Target, a transcription factor zinc-finger domain-containing protein from Halarchaeum: MRATTVECPRCEATHEFFLQDEERHLRQCPDCDGWFVFAETRTGVERTALDDPATCPVADCEERVDADDLPAHIVATHDGALD

Starting antibody Fv, with VH and VL each numbered sequentially: VH: DVQLQESGPSLVKPSQTLSLTCSVTGDEIEDEWWSWIRKFPGNRLEYMGYVDPDGKANYNPSLKSRISITRDTSKNQYYLDLNSVTTEDTATYYCANLGGDYWGQGTLVTVSA VL: DIVLTQSPATLSVTPGNSVSLSCRASQSVYNYLHWYQQKSHESPRLLIKYASERVSGIPSRFRGRGRGTRFRLSINSVETEDFGMYFCQQVTVMPPTFGGGTKLEIK

The predicted pose of the binder on its target:
């Protein structure tokens, strides 16, 4: 586990996020509730506001994800099942 | 085997600074995040903050004006300073890595006049 | 801060029976939830990381499930060594907060 400082792309508030081994992270800003995606790069942190995250359709999950990542989320988290 | 050991006073007077040392053996502290956590009477755990691999610290906002976490890589130690303590700071203090895989045994610090 | 509510506060069980402990978050923590065991006079012991990943050396009777805001720790066929406190911790953003704990005690 590691931690990094990320500035919200909407309200510019800074936050300390804790990270697993994933390269892209979808988070909700604790201050403005806006969604954004960020990734660590060799030169810093790239971040992009996300206006409309998808909701996982798997029962009892309902996690918010970047729409482009929804198939990978379902495979990794739900073993490919749409129960 | 990575081992962590807290050391410092067990009794501190109100308004003083509580100072603790965590000694780490079996790994080098340079490339890891190192934390302080405390457990109050009544089983309430509070995360206090960490020091990162660049030697920069980040704190629980509830403590930000009173807390300092630093490290000395040459001694393989990191430190907690908590200023202006009150009886409400009486707790068992633990050092741990950020991931929670390694914990010290904990040290009880009592704040009493 | 993200609030974690653990229930029940105390759970009495006869060894050999199975139990389920609940942890609920005030907002989504995704799978960024850890479970710890703490016995009397010991340090916390990490059991489960990232909601469901059992730590090396932890017996298979411990099982974590959940994501988002609702999490459970199951212990199948409770053994006498399992009695003690259990805490969940969210690890999404500073401060990584803990639940109030569930005490598992012999019935």
């Amino acid at each position: 586990m590691r931690a990094t400082t990320v500035e919200c792309p909407r309200c510019e508030a800074t936050h300390e996020f804790f990270l697993q081994d994933e390269e892209r992270h979808l988070r909700q800003c604790p201050d403005c509730d806006g969604w954004f995606v960020f990734a660590e790069t060799r030169t810093g942190v790239e971040r992009t506001a996300l206006d409309d995250p998808a909701t996982c359709p798997v029962a009892d999950c309902e996690e918010r994800v970047d729409a482009d990542d929804l198939p990978a989320h379902i495979v990794a988290t739900h073993d490919g099942a749409l129960d | 085997d990575v081992q962590l050991q807290e050391s410092g006073p067990s009794l501190v007077k109100p308004s003083q600074t509580l100072s603790l040392t965590c000694s780490v053996t079996g790994d080098e502290i340079e490339d890891e995040w190192w934390s302080w956590i405390r457990k109050f009477p009544g089983n309430r755990l509070e995360y206090m903050g960490y020091v990162d691999p660049d030697g920069k610290a980040n704190y629980n906002p509830s403590l930000k004006s009173r807390i300092s976490i630093t490290r000395d890589t040459s001694k393989n130690q990191y430190y907690l300073d908590l200023n202006s303590v009150t009886t409400e700071d009486t707790a068992t203090y633990y050092c741990a890595n950020l991931g929670g895989d390694y914990w010290g045994q904990g040290t009880l610090v009592t704040v009493s006049a | 801060d993200i609030v974690l509510t653990q229930s029940p506060a105390t759970l009495s069980v006869t060894p050999g029976n199975s139990v389920s402990l609940s942890c609920r978050a005030s907002q989504s923590v995704y799978n960024y939830l850890h479970w710890y065991q703490q016995k009397s006079h010991e340090s916390p012991r990490l059991l489960i990381k990232y909601a469901s990943e059992r730590v090396s050396g932890i017996p298979s009777r411990f099982r974590g499930r959940g994501r988002g805001t609702r999490f459970r720790l199951s212990i199948n066929s409770v053994e006498t060594e399992d009695f003690g406190m259990y805490f969940c911790q969210q690890v999404t953003v500073m401060p990584p907060t803990f639940g109030g704990g569930t005490k598992l005690e012999i019935k």

Every structure and outcome below is a computed view of the interface, and none is a laboratory measurement.

## Trial 1

What does VH Tyr33 in place of tryptophan, together with two VL substitutions (VH Trp33Tyr + VL Val29Ile + VL Thr92Val), do to the interaction?

Prediction: It tightens the interaction, and this design becomes the template. VH Trp33 rests against target Arg2, while tyrosine also reaches target Ala3 and hydrogen bonds to its backbone. VL Val92 keeps the backbone bond to target Phe18 and adds contact with target Arg27. VL residue 29 has no lasting contact in either form. The gains may outweigh losses elsewhere, including VL Tyr30 against target Trp35, but no single substitution can be credited.

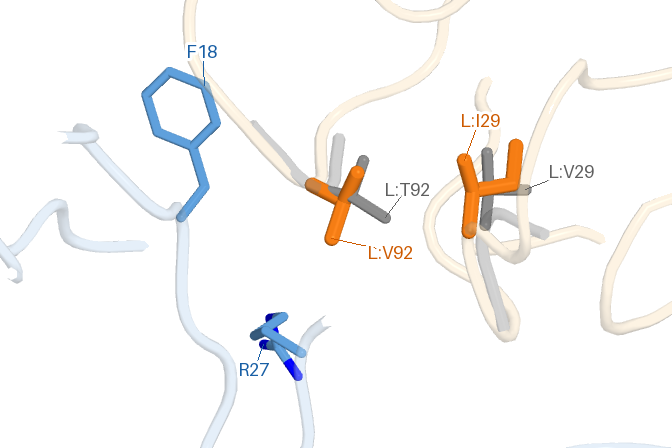
VL Thr92Val + VL Val29Ile near target Phe18 and Arg27, with old side chains gray, new ones orange and target residues blue. Throughout, dashed lines are the polar contacts of just the one model drawn; only those that persist from model to model count as bonds in the text.

## Trial 2

Does VH Tyr33Leu + VL Tyr50Leu affect how the antibody binds?

Prediction: It doesn't appear to, and the template stays. VH Leu33 gives up target Arg2 and Ala3, including the hydrogen bond, and meets target Phe18 instead. VL Leu50 keeps target Gln20 but loses Met1. Target Met1 also parts from VH Leu98 and meets VL Tyr32. The new nonpolar contacts may offset the losses.

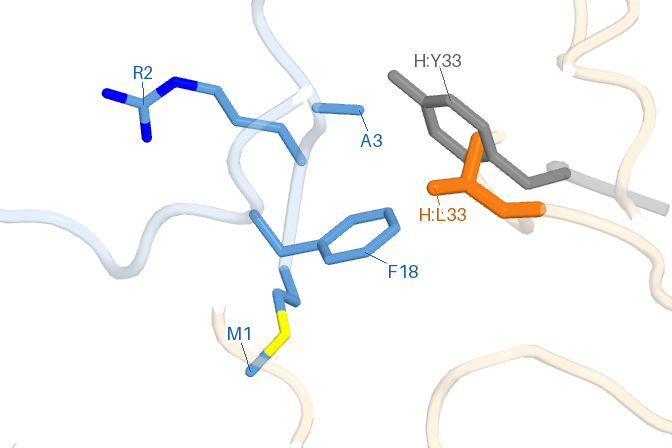
VH Tyr33Leu with target Met1, Arg2, Ala3 and Phe18.

## Trial 3

Is the effect of VL Tyr30Ile on affinity positive, negative or null?

Prediction: Positive, and the substitution joins the template. Tyrosine touches target Glu63 and hydrogen bonds to the backbone of target Leu26. Isoleucine instead nestles against target Leu26 and Pro71, nonpolar partners that suit its branched hydrocarbon side chain. Nearby, VL Gln27 gains target Pro30, and VL Ser28 gains target Trp35 and a backbone hydrogen bond to target Gln28. A better seated loop seems to outweigh losing the salt bridge from VL Arg67 to target Glu63 and the bond from VL Tyr32 to the backbone of target Gln20.

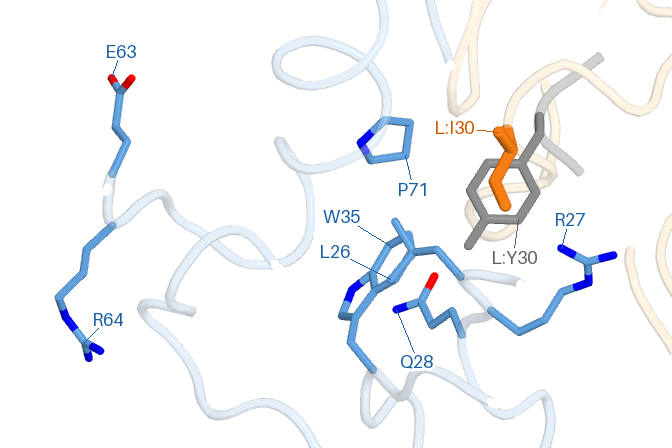
VL Tyr30Ile among target residues including Leu26, Trp35, Glu63 and Pro71.

## Trial 4

Would VL Gln27Tyr + VL Tyr32Gln tighten or loosen the grip on the target?

Prediction: Loosen it, so the template is unchanged. VL Tyr27 hydrogen bonds to target Asp33 but gives up target Pro30 and the bond to the backbone of target Gln28. VL Gln32 still bonds to target Arg27 and adds a bond to the backbone of target Phe18, yet lacks the ring's packing against target Gln20 and Arg27. New hydrogen bonds apparently fail to repay the lost packing.

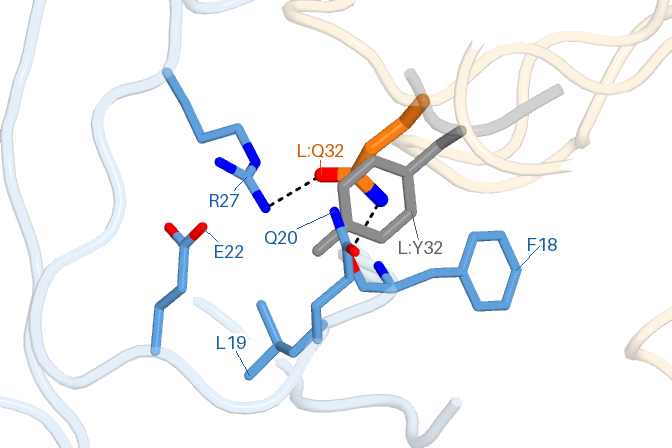
VL Tyr32Gln with target Phe18, Leu19, Gln20, Glu22 and Arg27.

## Trial 5

Is VH Tyr33Leu + VH Tyr50Trp + VH Leu98Gly an upgrade over the template for binding?

Prediction: No, it's a downgrade and is dropped. VH Leu33 touches target Met1, Arg2 and Phe18 but cannot bond to target Ala3. VH Trp50 keeps target Phe18 and adds Ala3, while losing the hydrogen bond to target Glu16. VH Leu98 lies against target Met1 and Phe18, whereas glycine only grazes Met1. Since VH Leu33 is tolerated in trial 2, the other substitutions are the likelier causes.

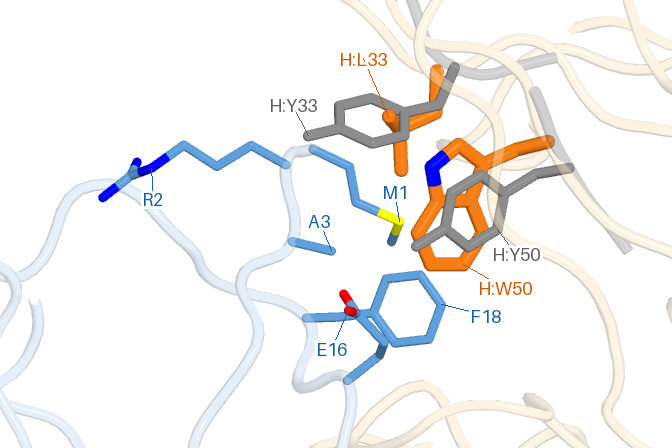
VH Tyr33Leu + VH Tyr50Trp with target Met1, Arg2, Ala3, Glu16 and Phe18.

## Trial 6

Would you expect VH Tyr33Ser + VL Tyr32Trp + VL Val91Ile to destabilise the complex?

Prediction: Yes, it is likely destabilised, and the template stands. The small VH Ser33 loses target Arg2 and Ala3. VL Trp32 spreads over target Phe18, Leu19 and Gln20 but gives up packing and hydrogen bonding with target Arg27. VL Ile91, though larger than valine, only brushes target Met1, and VL Tyr50 loses target Met1 and Gln20. A poorer fit around the target's N-terminus may contribute.

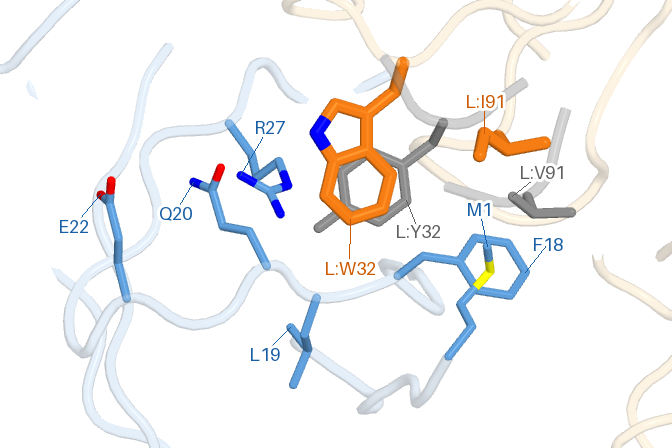
VL Tyr32Trp + VL Val91Ile near target residues including Met1, Phe18, Gln20 and Arg27.

## Trial 7

What does VH Tyr33Trp + VL Tyr50Asp + VL Pro96Leu do to the interaction?

Prediction: It loosens the interaction greatly and is not kept. VH Trp33 contacts target Met1, Ala3 and Phe18 without tyrosine's hydrogen bond. The short, charged VL Asp50 loses target Met1 and Gln20, while VL Leu96 meets target Phe18 as proline does. Uncovering the methionine and removing proline's restraint on the loop are both plausible costs, which this trial cannot separate.

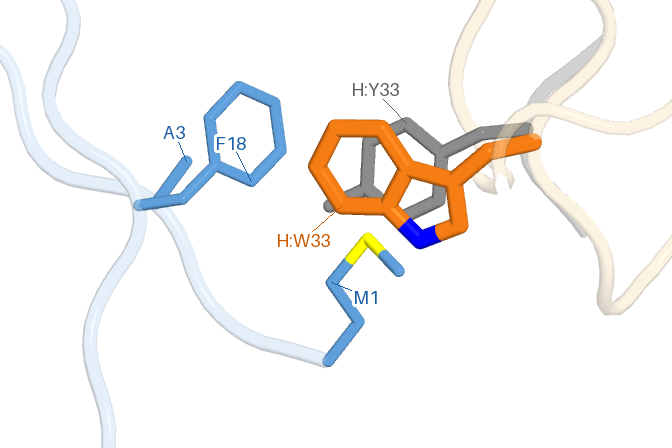
VH Tyr33Trp with target Met1, Ala3 and Phe18, the old binder overlaid on the new pose.

## Trial 8

Does VL Met94Arg affect how the antibody binds?

Prediction: It seems to: binding weakens sharply, so methionine stays. Both residues lie against target Glu16 and Phe18 and form a backbone bond with that glutamate, so the contacts don't explain the drop. Burying a charge beside the phenylalanine ring may be costly, even with an acid nearby.

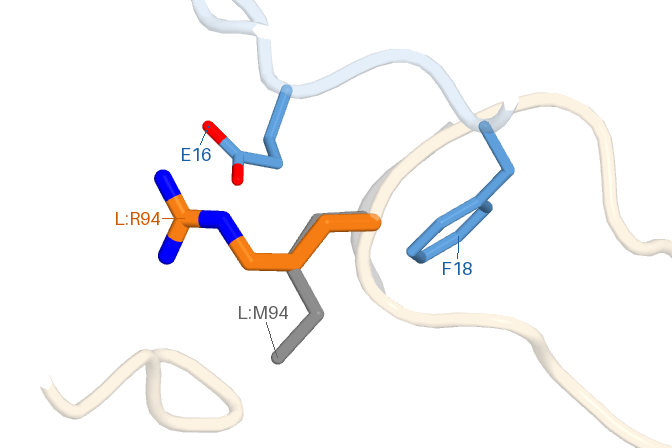
VL Met94Arg with target Glu16 and Phe18.

## Trial 9

Is the effect of VL Gln27Ile + VL His34Trp + VL Tyr50His on affinity positive, negative or null?

Prediction: Null, leaving the template as it is. VL Ile27 keeps target Pro30 and exchanges a hydrogen bond to the backbone of target Gln28 for packing. VL Trp34 meets target Met1 more fully than histidine does, while VL His50 loses that methionine and only skims target Gln20. VL Tyr32 also loses its bond to target Arg27. Gains and losses appear to cancel.

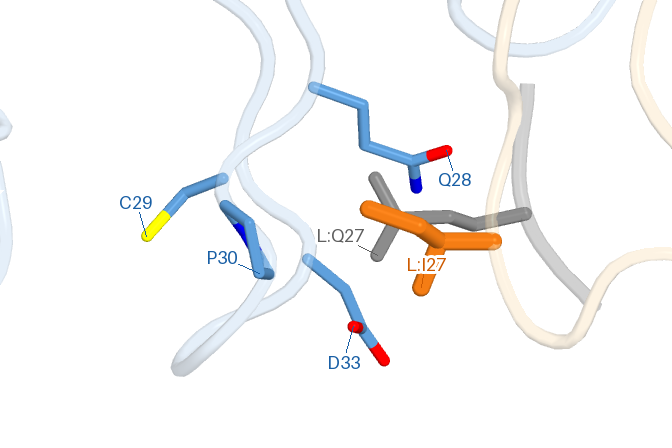
VL Gln27Ile with target Gln28, Cys29, Pro30 and Asp33.

## Trial 10

Would VH Asn58Asp + VL Tyr32Arg + VL Val91Arg tighten or loosen the grip?

Prediction: Loosen it considerably, and none is carried forward. VH Asp58 puts a negative charge against target Glu16, where asparagine is neutral. VL Arg32 forms a salt bridge with target Glu22, but loses tyrosine's contacts and sits near the positive target Arg27. VL Arg91 retains little of valine's contact with target Met1. Repulsion and lost packing probably outweigh the salt bridge.

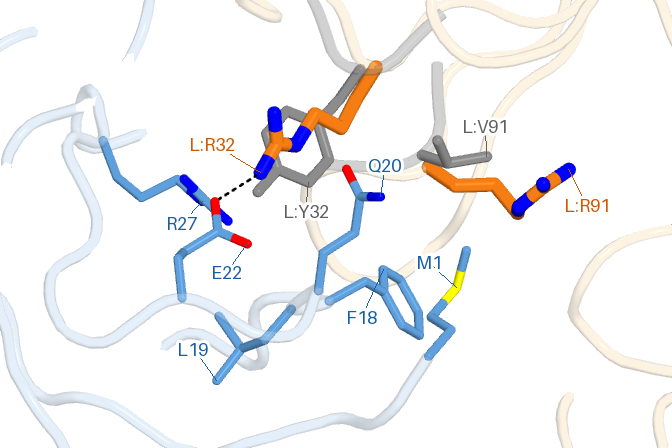
VL Tyr32Arg + VL Val91Arg near target residues including Met1, Phe18, Glu22 and Arg27.

## Trial 11

Is VH Tyr33Gln + VL Val93Lys an upgrade over the template for binding?

Prediction: No, it's a large downgrade and is discarded. In the template, VH Tyr33 holds target Arg2 and Ala3, and VL Val93 sits against target Phe17 and Pro30. The variant cannot be placed reliably on the target, so its contacts are unknown. Lysine may suit valine's nonpolar site poorly, though either substitution could be responsible.

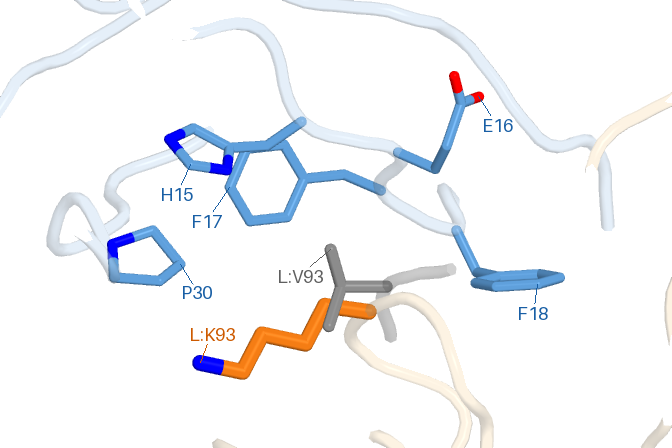
VL Val93Lys with target His15, Glu16, Phe17, Phe18 and Pro30.

## Trial 12

Would you expect VH Glu28Ser to destabilise the complex?

Prediction: No, stability likely stays the same, as does the template. Neither glutamate nor serine makes lasting contact with the target, which probably explains why removing this charge matters little.

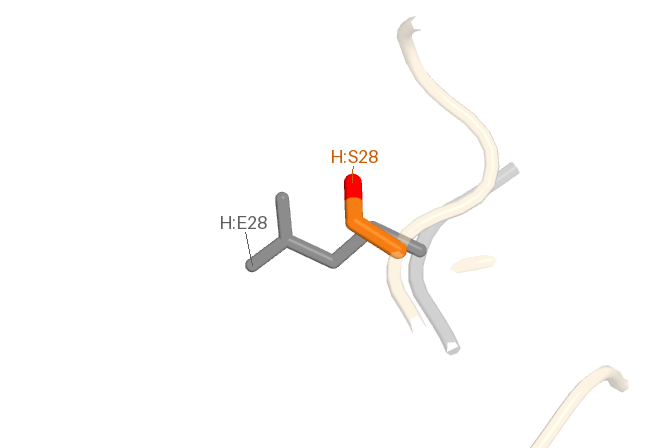
VH Glu28Ser, with no target residue close enough to draw.

## Trial 13

What does VH Gly99Asp + VH Asp101Glu do to the interaction?

Prediction: Nothing notable; the interaction holds and the template is retained. VH Asp99 just reaches target Met1, where glycine has no persistent contact. VH residue 101 engages the target in neither form, so the interface changes little.

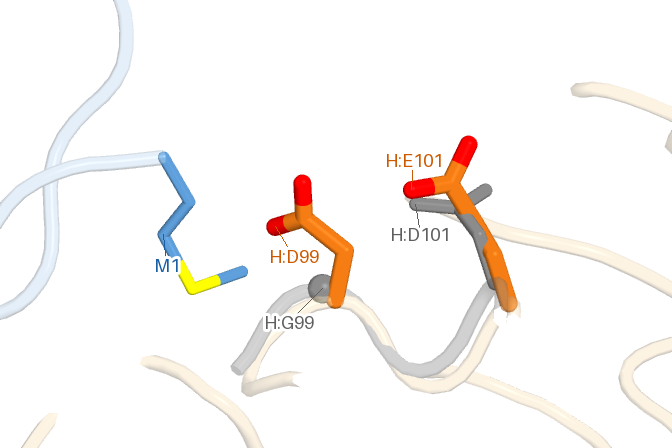
VH Gly99Asp + VH Asp101Glu with target Met1.

## Trial 14

Does VH Gly99Asp + VL Val92Ser affect how the antibody binds?

Prediction: It seems to: binding improves, and both substitutions enter the template. VH Asp99 now hydrogen bonds to the backbone of target Met1. VL Ser92 releases target Arg27 but preserves the backbone bond to target Phe18. VL Gln27 moves its hydrogen bonding from the backbone of target Gln28 to target Asp33 and the backbone of target Cys29. VH Asp99 brings no gain alongside a different partner in trial 13, so the benefit may come from serine or from the pairing.

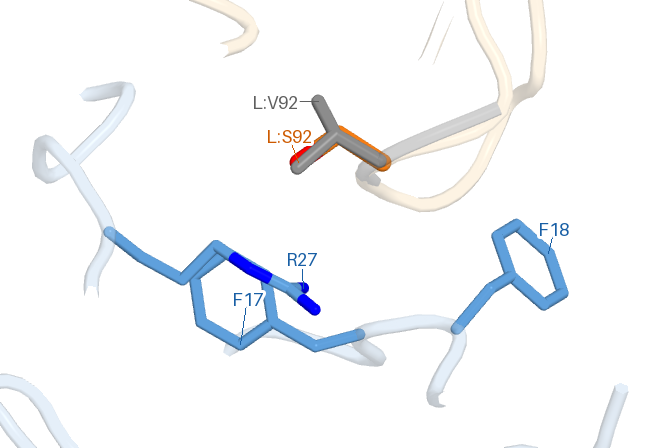
VL Val92Ser with target Phe17, Phe18 and Arg27.

## Trial 15

Is the effect of VL Gln27Asn + VL Ile30Trp + VL Met94Ile on affinity positive, negative or null?

Prediction: Strongly negative, so the template stays. VL Asn27 and VL Ile94 keep their predecessors' contacts, while VL Trp30 keeps target Leu26 and exchanges target Trp35 for Asp69. Farther away, VH Tyr33 and VH Tyr50 lose their hydrogen bonds to target Ala3 and Glu16. The changed shapes may shift the whole antibody, although the cause is not isolated.

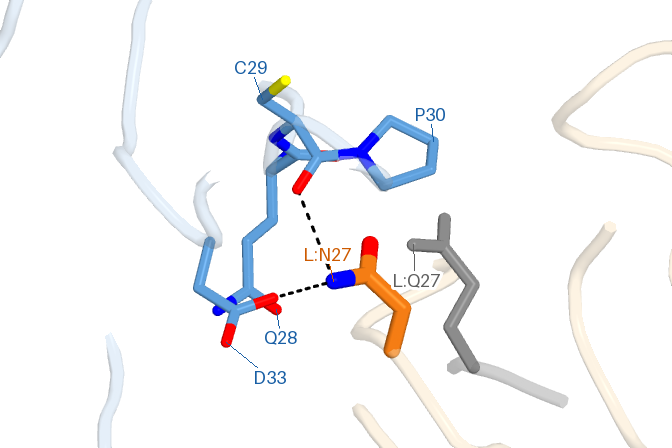
VL Gln27Asn with target Gln28, Cys29, Pro30 and Asp33.

## Trial 16

Would VL Tyr50Phe tighten or loosen the grip?

Prediction: Neither, likely, and tyrosine remains. Phenylalanine covers the same target residues, Met1 and Gln20, which suggests that the hydroxyl contributes little here.

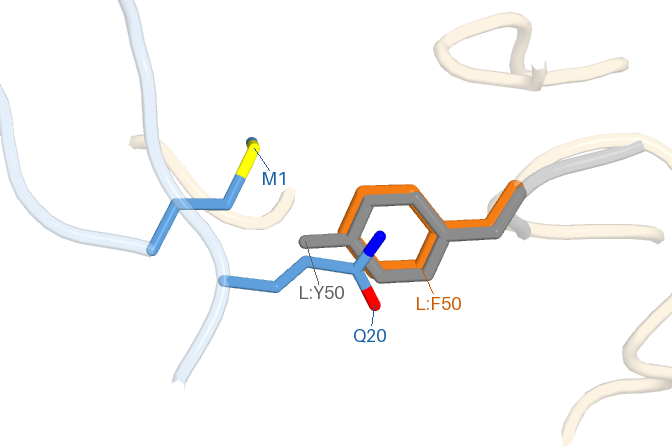
VL Tyr50Phe with target Met1 and Gln20.

## Trial 17

Is VH Asn58His an upgrade over the template for binding?

Prediction: No, it's a sideways move and is not adopted. Histidine keeps asparagine's contact with target Glu16 and adds a hydrogen bond to it. That bond may merely replace one made with water.

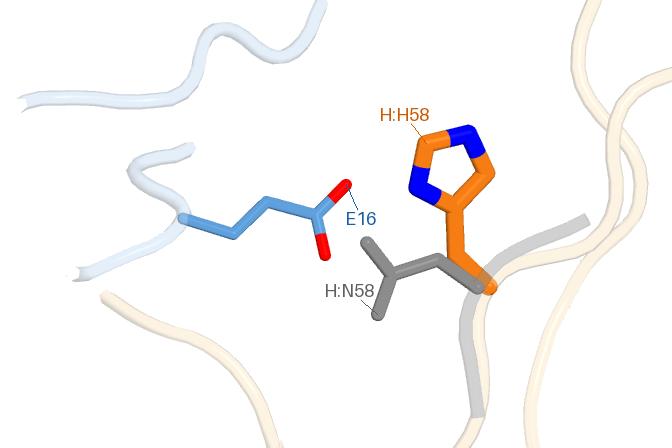
VH Asn58His with target Glu16.

## What does this target want from a binder?

The best design comes from trial 14 and is predicted to bind far better than the start, with a confidently modelled interface. It carries VH Trp33Tyr + VH Gly99Asp + VL Val29Ile + VL Tyr30Ile + VL Thr92Ser.

Final sequence: VH: DVQLQESGPSLVKPSQTLSLTCSVTGDEIEDEYWSWIRKFPGNRLEYMGYVDPDGKANYNPSLKSRISITRDTSKNQYYLDLNSVTTEDTATYYCANLDGDYWGQGTLVTVSA VL: DIVLTQSPATLSVTPGNSVSLSCRASQSIINYLHWYQQKSHESPRLLIKYASERVSGIPSRFRGRGRGTRFRLSINSVETEDFGMYFCQQVSVMPPTFGGGTKLEIK

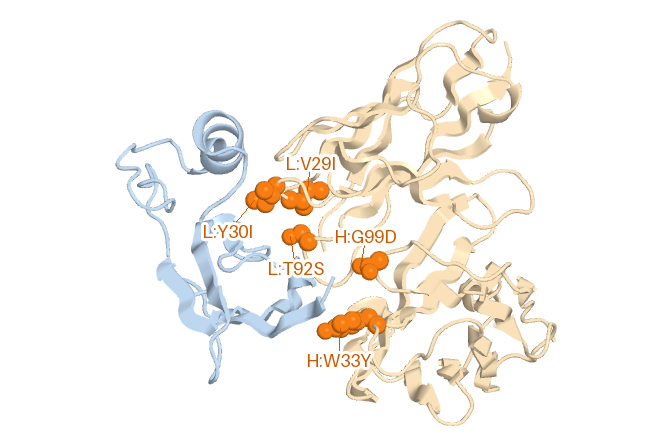
The whole final complex, with the target pale blue, the binder pale orange and side chains that differ from the start as orange spheres.

The predictions favor an uncharged, largely nonpolar surface along the target strand from Glu16 to Phe18. VL residues 92 and 94 bond to its backbone, VL Val93 covers target Phe17, and VL Met94, VL Pro96, VH Tyr50 and VH Leu98 surround target Phe18. Beside target Leu26, they favor isoleucine over tyrosine at VL 30, the only gain traced to a single substitution.

Around that core, the favored design hydrogen bonds to the target's N-terminal backbone through VH Tyr33 and VH Asp99, to target Glu16 through VH Tyr50, to target Arg27 through VL Tyr32, and to target Cys29 and Asp33 through VL Gln27. At VL 50, tyrosine and phenylalanine serve about equally.

The predictions argue most directly against arginine at VL 94. With less certainty, because the substitutions come in groups, they disfavor charges at VL 50, 91 and 93, an acid at VH 58, tryptophan at VL 30, replacing VL Tyr32 and removing the side chain of VH Leu98.